Editing a nanobody against a Methylophaga gamma-glutamylcyclotransferase family protein

The starting design is a 118-residue nanobody that rests all three of its CDR loops against helices and loops of its target, a gamma-glutamylcyclotransferase family protein from Methylophaga. All structures here are predictions, and every binding verdict is computed from them rather than measured.

Target sequence: MNNKYLFVYGTLMHNSEHPMHQVLQAHSEFVCHGRIRAQLYQIHDYPGAVLSNMADDEVHGEVYRLATPSVLAQLDDFEECSAAFPEPREYRRQTVEVTVSGGKSISAWAYIYNHPVDPNKRIVNGRFQLKSWQ

Starting nanobody: QVQLVESGGGLVQAGGSLRLSCVVSGSIPSKYVMGWYRQAPGKQRELVAAILSTGTQFYVDSVKGRFTISKDNAKKTVYLQMNSLKPEDTADYFCNLVNRYTTEGSVWGQGTQVTVSS

A model of the two together, with the target as the first chain:
Amino acid sequence: MNNKYLFVYGTLMHNSEHPMHQVLQAHSEFVCHGRIRAQLYQIHDYPGAVLSNMADDEVHGEVYRLATPSVLAQLDDFEECSAAFPEPREYRRQTVEVTVSGGKSISAWAYIYNHPVDPNKRIVNGRFQLKSWQ
Amino acid sequence: QVQLVESGGGLVQAGGSLRLSCVVSGSIPSKYVMGWYRQAPGKQRELVAAILSTGTQFYVDSVKGRFTISKDNAKKTVYLQMNSLKPEDTADYFCNLVNRYTTEGSVWGQGTQVTVSS
Repeated sequence: MNNKYLFVYGTLMHNSEHPMHQVLQAHSEFVCHGRIRAQLYQIHDYPGAVLSNMADDEVHGEVYRLATPSVLAQLDDFEECSAAFPEPREYRRQTVEVTVSGGKSISAWAYIYNHPVDPNKRIVNGRFQLKSWQ
Repeated sequence: QVQLVESGGGLVQAGGSLRLSCVVSGSIPSKYVMGWYRQAPGKQRELVAAILSTGTQFYVDSVKGRFTISKDNAKKTVYLQMNSLKPEDTADYFCNLVNRYTTEGSVWGQGTQVTVSS
């Protein structure tokens, strides 16, 4: 895989003071905002996106271009989806189509949630905020 | 309450070594990131190294190969071994503990000063 883009929609976004955003920032360049066709859910105090076929479903986030592709292995460990973690892993890293301004698309990696979700925990506007949903 | 206490700073000559310790008191979340940050006079606090609860390590490029972050779970302590120190490493060094996915409830220590003379 020669995909060098990563789409993030939670803790790794640029407004986070989380050290893992700083890890991402040190190994990448912010490209743009975008969205994917997905539903967003609150999982405890963090988000999970589940891909959707429904045209109106969207999850908003940010696209980064990775300068150091090896950072993906560290991010996989952070997302608990590397080979060191038991199946089924909570997130799965997979390629998604990110819609950006002007109707253009970018193929990017994303961490897609891979466990059952609670329909009552859906974040309807598709935008994760660092403060927990109350 | 969780508290962080740093120690191990001091004055050292360029090329020397120091080992910083960060002792955690209170309950540690099962999934966390602990980091070492530094702040030089007039500059923003910057991440230097981080370690996940799983043991995975991260370093910024300026310290790669010179600094090593590690942890001792039994002592609830995170270390920063700093080798081949340079004057530009002079700063206050701070330990930080956060939950894996959120900065709510993040904890900072008071810092320990490292001064590297030429």

Numbering runs sequentially along each chain, without an antibody scheme. In CDR1, Lys31 pairs with target Glu80, while Val33 lies on target His18 and Pro19. CDR2 meets target Gln74, Asp77 and Phe78. CDR3 hydrogen-bonds through its backbone to target Thr11 and His18, and sends Arg100 to target Glu80.

The first mutant combines Val33Leu, beside target His18 and Pro19, with Thr102Trp, where the threonine touches target Asp45. Is it worth making for tighter binding? No, it is predicted to bind worse. Leu33 trades target His18 for Met20, and Trp102 still touches only Asp45, so the extra bulk seems to buy little.

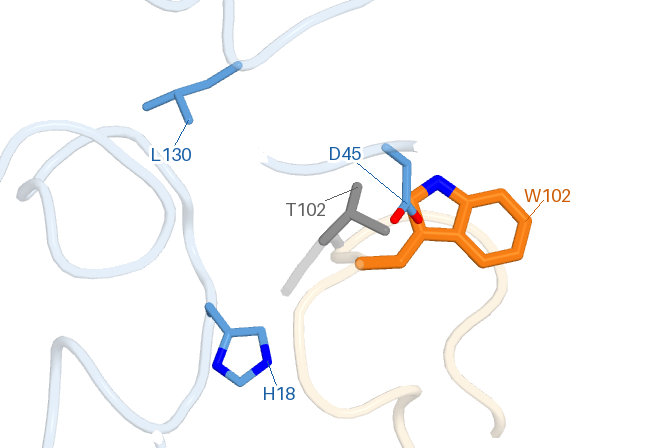
Thr102Trp near target His18, Asp45 and Leu130, with the old side chain gray, the new one orange and target residues blue. Dashes in these pictures mark polar contacts in a single prediction; the text counts only contacts that most of the models share.

Binder Val98 rests on target His18 and Pro19, and Thr103 on target Glu17 and His18. Does Val98Thr with Thr103Gln gain or lose affinity? It loses predicted affinity. Thr98 keeps both partners, but Gln103 merely grazes target Leu130, and binder Tyr101 loses its backbone bond to target Thr11. CDR3 may be less well seated.

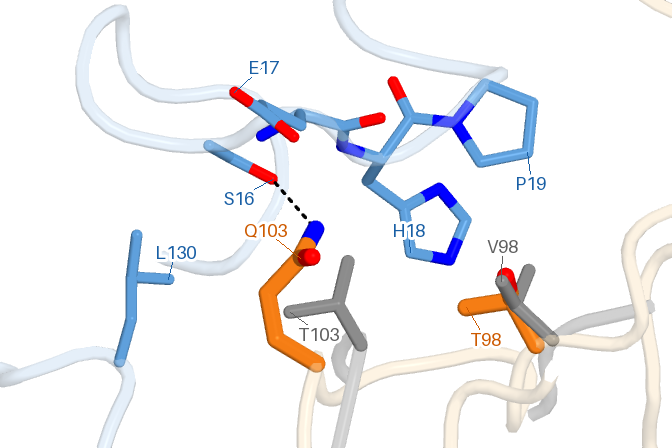
Thr103Gln and Val98Thr with target Glu17, His18, Pro19 and Leu130.

Tyr101Arg replaces a CDR3 ring that leans on target Tyr46. What is the predicted effect? Improvement. Arg101 keeps that contact and the backbone bond to target Thr11, reaches target Tyr91, and forms salt bridges with target Glu79 and Glu90. A long, positive side chain probably suits this mix of rings and acids. The edit is carried forward.

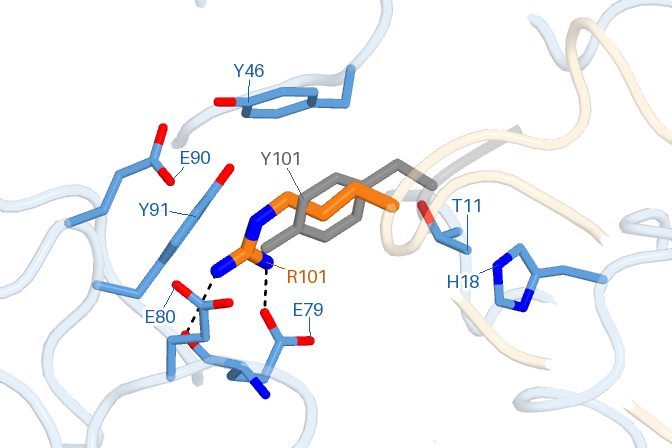
Tyr101Arg among target Tyr46, Glu79, Glu90 and Tyr91.

Lys31Arg alters the CDR1 residue paired with target Glu80. True or false: this mutant no longer binds as well as the best design so far? False; it is predicted to bind about as well. Arg31 makes the same salt bridge, suggesting that either positive residue serves. Lys31 stays.

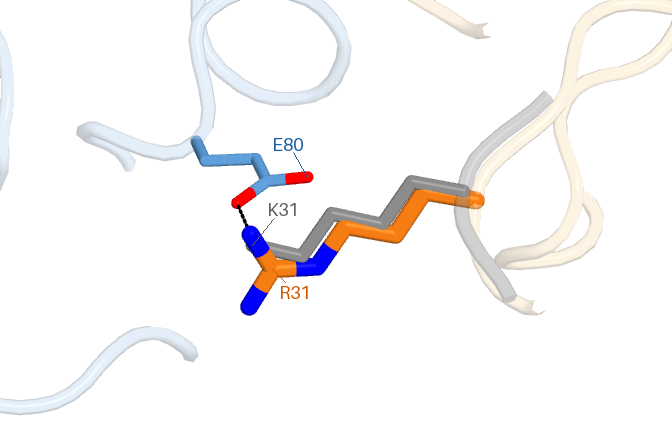
Lys31Arg beside target Glu80.

Binder Ala50 has no steady partner, and Ser106 only brushes target Trp133. Is Ala50Lys with Ser106Gln stronger, weaker or unchanged? Far weaker, by prediction. The mutant cannot be placed reliably on the target, so contacts offer no explanation. A long, charged lysine may not fit where alanine does.

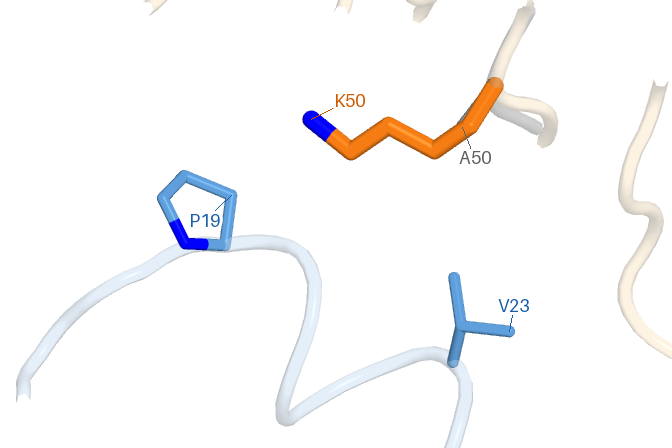
Ala50Lys with target Pro19 and Val23.

Val98Ala trims a side chain on target His18 and Pro19, while Glu104Ile replaces an acid near target Asp45. True or false: this mutant binds less tightly? False; it is modelled as binding more tightly. Ala98 retains Pro19, and Ile104 lies against target Asp45 and Gln134. Relief of charge repulsion is a plausible reason, though neither edit is tested alone. Both are kept.

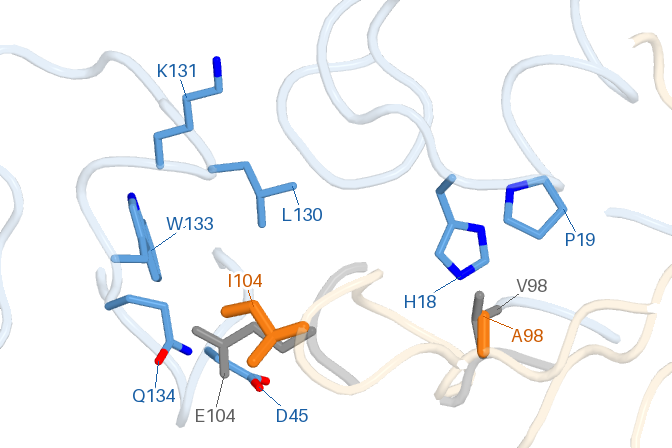
Glu104Ile and Val98Ala with target His18, Pro19, Asp45 and Gln134.

Binder Thr54 now lacks a steady contact, while Arg101 touches target Tyr46 and Tyr91 and pairs with Glu79 and Glu90. Is Thr54Ile with Arg101Lys worth making? Yes, predicted binding is far better. Ile54 rests on target Asp77 and Phe85. Lys101 keeps both tyrosines and the Glu79 bridge, gives up Glu90 and adds target Phe78. Better packing at either site could explain the gain, and both edits carry forward.

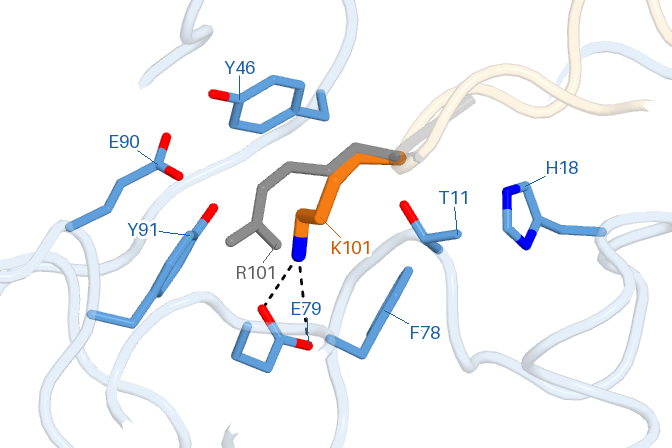
Arg101Lys among target Tyr46, Phe78, Glu79, Glu90 and Tyr91.

Binder Ala50 and Asn96 only skim target Val23 and Pro19, respectively. Does Ala50Ser with Asn96Asp gain or lose affinity? Neither; computed affinity is about the same. The new side chains touch just as lightly, probably too lightly to matter, and neither is kept.

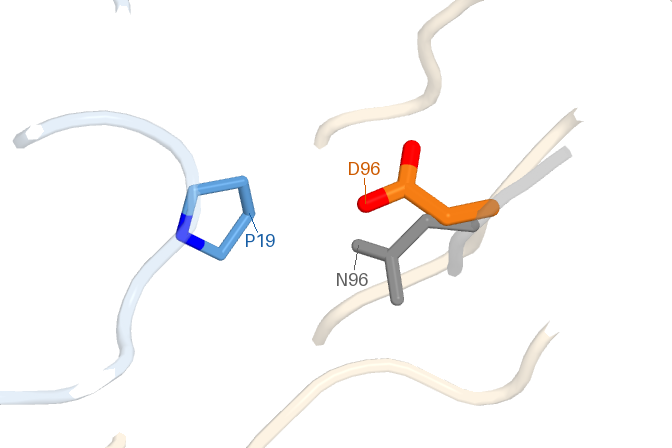
Asn96Asp beside target Pro19.

Leu52Phe enlarges a residue on target Asp77 and Phe78, and Lys101Ile replaces the lysine paired with target Glu79. Which word describes the predicted result? Decline, and a steep one. No dependable bound arrangement emerges. Losing the positive charge may hurt, but its effect cannot be separated from that of the larger ring.

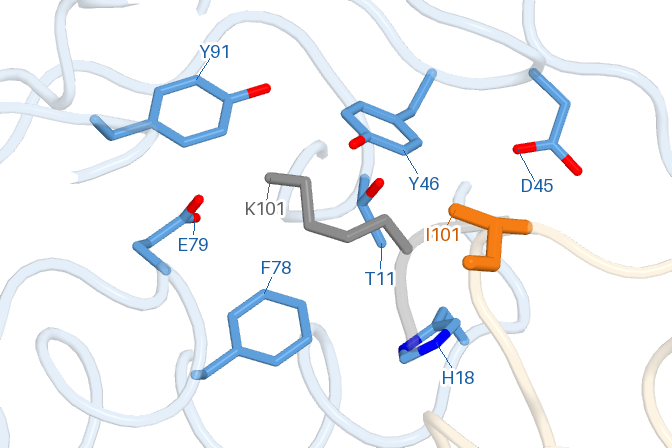
Lys101Ile laid onto the earlier design's pose, near target Tyr46, Phe78, Glu79 and Tyr91.

Binder Thr103 touches target His18 and hydrogen-bonds to the backbone of target Lys131, while Gly105 has no regular partner. True or false: with Thr103Tyr and Gly105Ser, the nanobody no longer binds as well? True, it is expected to bind less well. Tyr103 lies on target Glu17 and Trp133 instead, and Ser105 adds no steady contact. The ring may not repay the lost hydrogen bond.

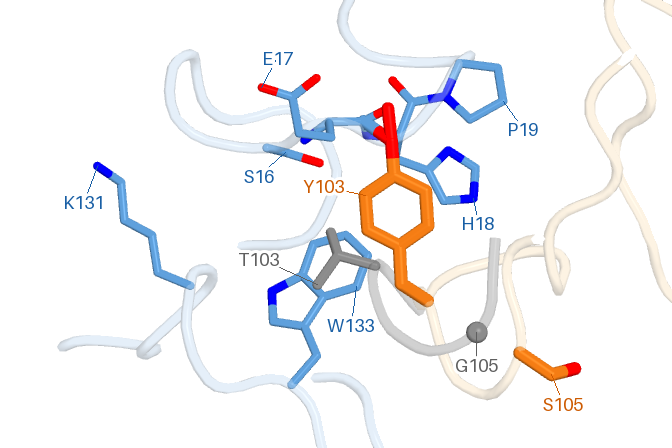
Thr103Tyr and Gly105Ser with target Glu17, His18, Lys131 and Trp133.

Ile54Val shortens a side chain on target Asp77 and Phe85, and Thr102Pro alters one on target Asp45. Is this mutant worth making? No, modelled binding is worse. Val54 retains only Phe85, Pro102 hardly reaches the target, and binder Lys101 leaves target Phe78. Looser packing in both loops is a likely cause.

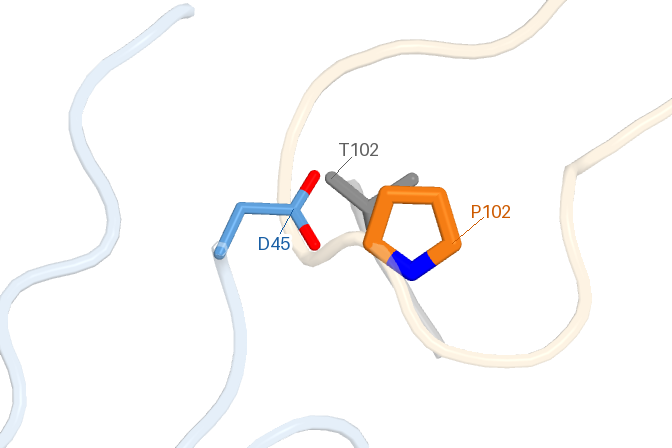
Thr102Pro beside target Asp45.

Binder Phe58 covers target Met20, Val23 and Gln74, and Thr103 meets target His18 and Lys131. Does Phe58Lys with Thr103Ser gain or lose affinity? It loses a great deal of predicted affinity. The model finds no convincing placement, so the cause is uncertain, but lysine seems a poor match for the largely greasy patch under the ring.

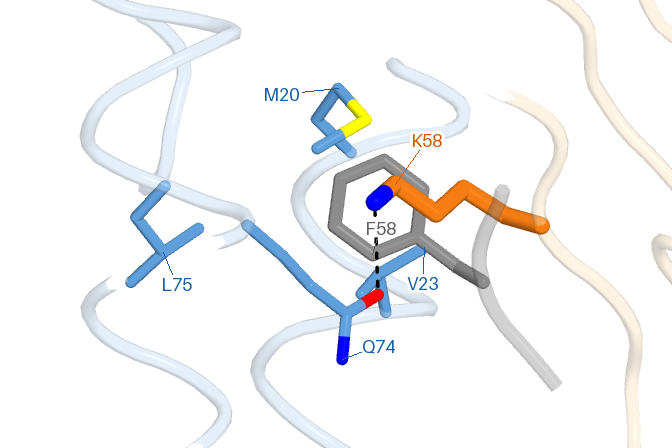
Phe58Lys with target Met20, Val23, Gln74 and Leu75.

Binder Arg100 lies on target Phe78 and pairs with target Glu80 and Glu90, while Ser106 grazes target Trp133. What is predicted for Arg100Ser with Ser106Lys? Decline, by a wide margin. Ser100 keeps only its backbone bond to target His18, and binder Lys101 switches from target Glu79 to Glu90. Lys106 gains a salt bridge to target Glu17, apparently too little to replace the arginine's contacts.

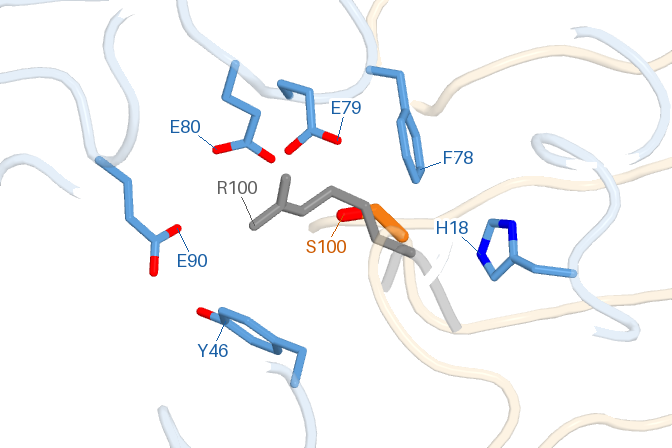
Arg100Ser with target His18, Phe78, Glu80 and Glu90.

Binder Thr56 touches target Gln74 and hydrogen-bonds to target Asp77, while Thr102 sits on target Asp45. Does affinity rise or fall with Thr56Ile and Thr102Ser? It is predicted to fall sharply. Ser102 gains a hydrogen bond to Asp45, but Ile56 loses the one to Asp77, and binder Leu52 and Ile54 also lose touch with that aspartate. The Thr56 hydroxyl may help position CDR2.

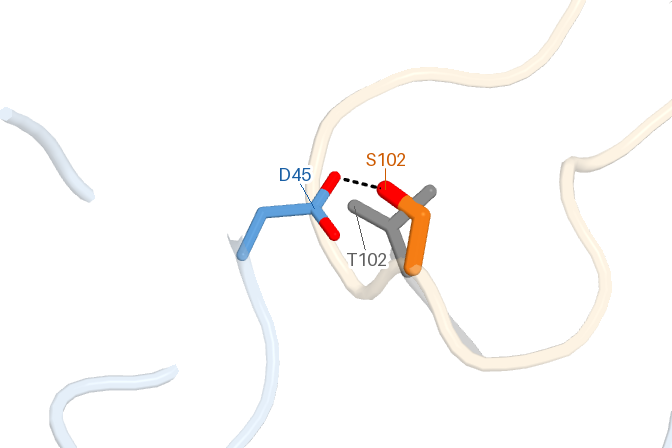
Thr102Ser beside target Asp45.

Leu52Phe returns, at the site on target Asp77 and Phe78, now with Ala98Tyr over target Pro19. What verdict fits the computed effect? Decline, and it is large. Phe52 adds target Met20 and Tyr98 adds target Glu17 and His18, yet binder Leu47, Phe58 and Tyr59 each lose a contact. The bigger rings may push other parts of the interface apart.

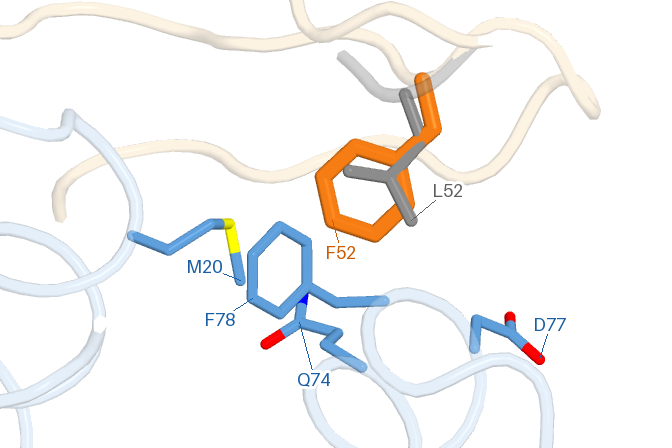
Leu52Phe with target Met20, Gln74, Asp77 and Phe78.

Thr56Tyr replaces the threonine bonded to target Asp77, and Ser106Asp the serine skimming target Trp133. True or false: this mutant falls short of the best design so far? True, its predicted binding is far weaker. Tyr56 touches Asp77 without the hydrogen bond, Asp106 finds no steady partner, and binder Val33 loses target Met20 and Phe78. This again suggests that position 56 needs a short side chain with a hydroxyl.

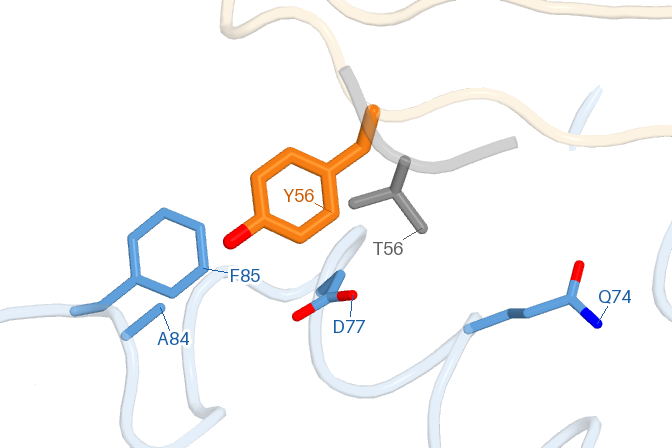
Thr56Tyr with target Gln74, Asp77, Ala84 and Phe85.

Binder Asn99 bonds through its backbone to target His18, and Lys101 pairs with target Glu79 amid aromatic rings. Is Asn99Pro with Lys101His stronger, weaker or unchanged? Weaker, in the prediction. Both positions keep their backbone bonds, but His101 loses the salt bridge and target Tyr91. Histidine, shorter and mostly uncharged, is probably a poor substitute.

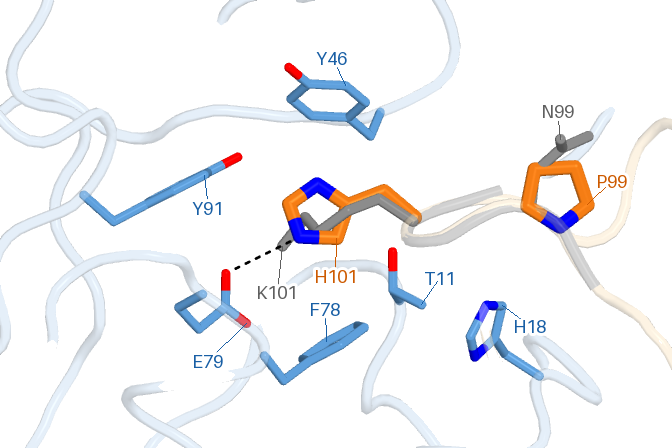
Lys101His and Asn99Pro with target Thr11, His18, Glu79 and Tyr91.

The best design overall carries Thr54Ile, Val98Ala, Tyr101Lys and Glu104Ile. Its interface is modelled with confidence, and it is predicted to bind far better than the start.

Final nanobody: QVQLVESGGGLVQAGGSLRLSCVVSGSIPSKYVMGWYRQAPGKQRELVAAILSIGTQFYVDSVKGRFTISKDNAKKTVYLQMNSLKPEDTADYFCNLANRKTTIGSVWGQGTQVTVSS

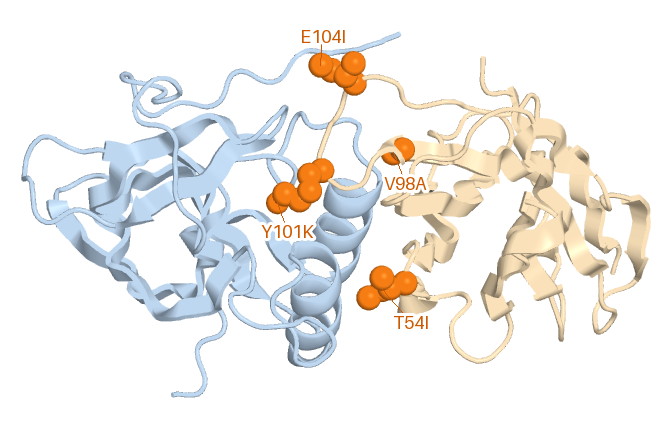
The final complex, with the target pale blue, the binder pale orange and side chains that differ from the start as orange spheres.

The predictions favor long, positive side chains at binder positions 100 and 101, facing target Glu79, Glu80 and Glu90, with lysine or arginine at 31. In CDR2 they favor Leu52, Ile54 and Phe58 for packing, and Thr56 for its hydrogen bond to target Asp77. Near target His18, Pro19 and Asp45, they prefer modest binder residues: Val33, Ala98, Thr102 and Thr103.

Most of this rests on paired edits, so individual roles are inferred. With that caution, the predictions argue against an acid at binder position 104, lysine at 50 or 58, bulky rings at 52, 56, 98, 102 or 103, and removing the positive charge at 100 or 101.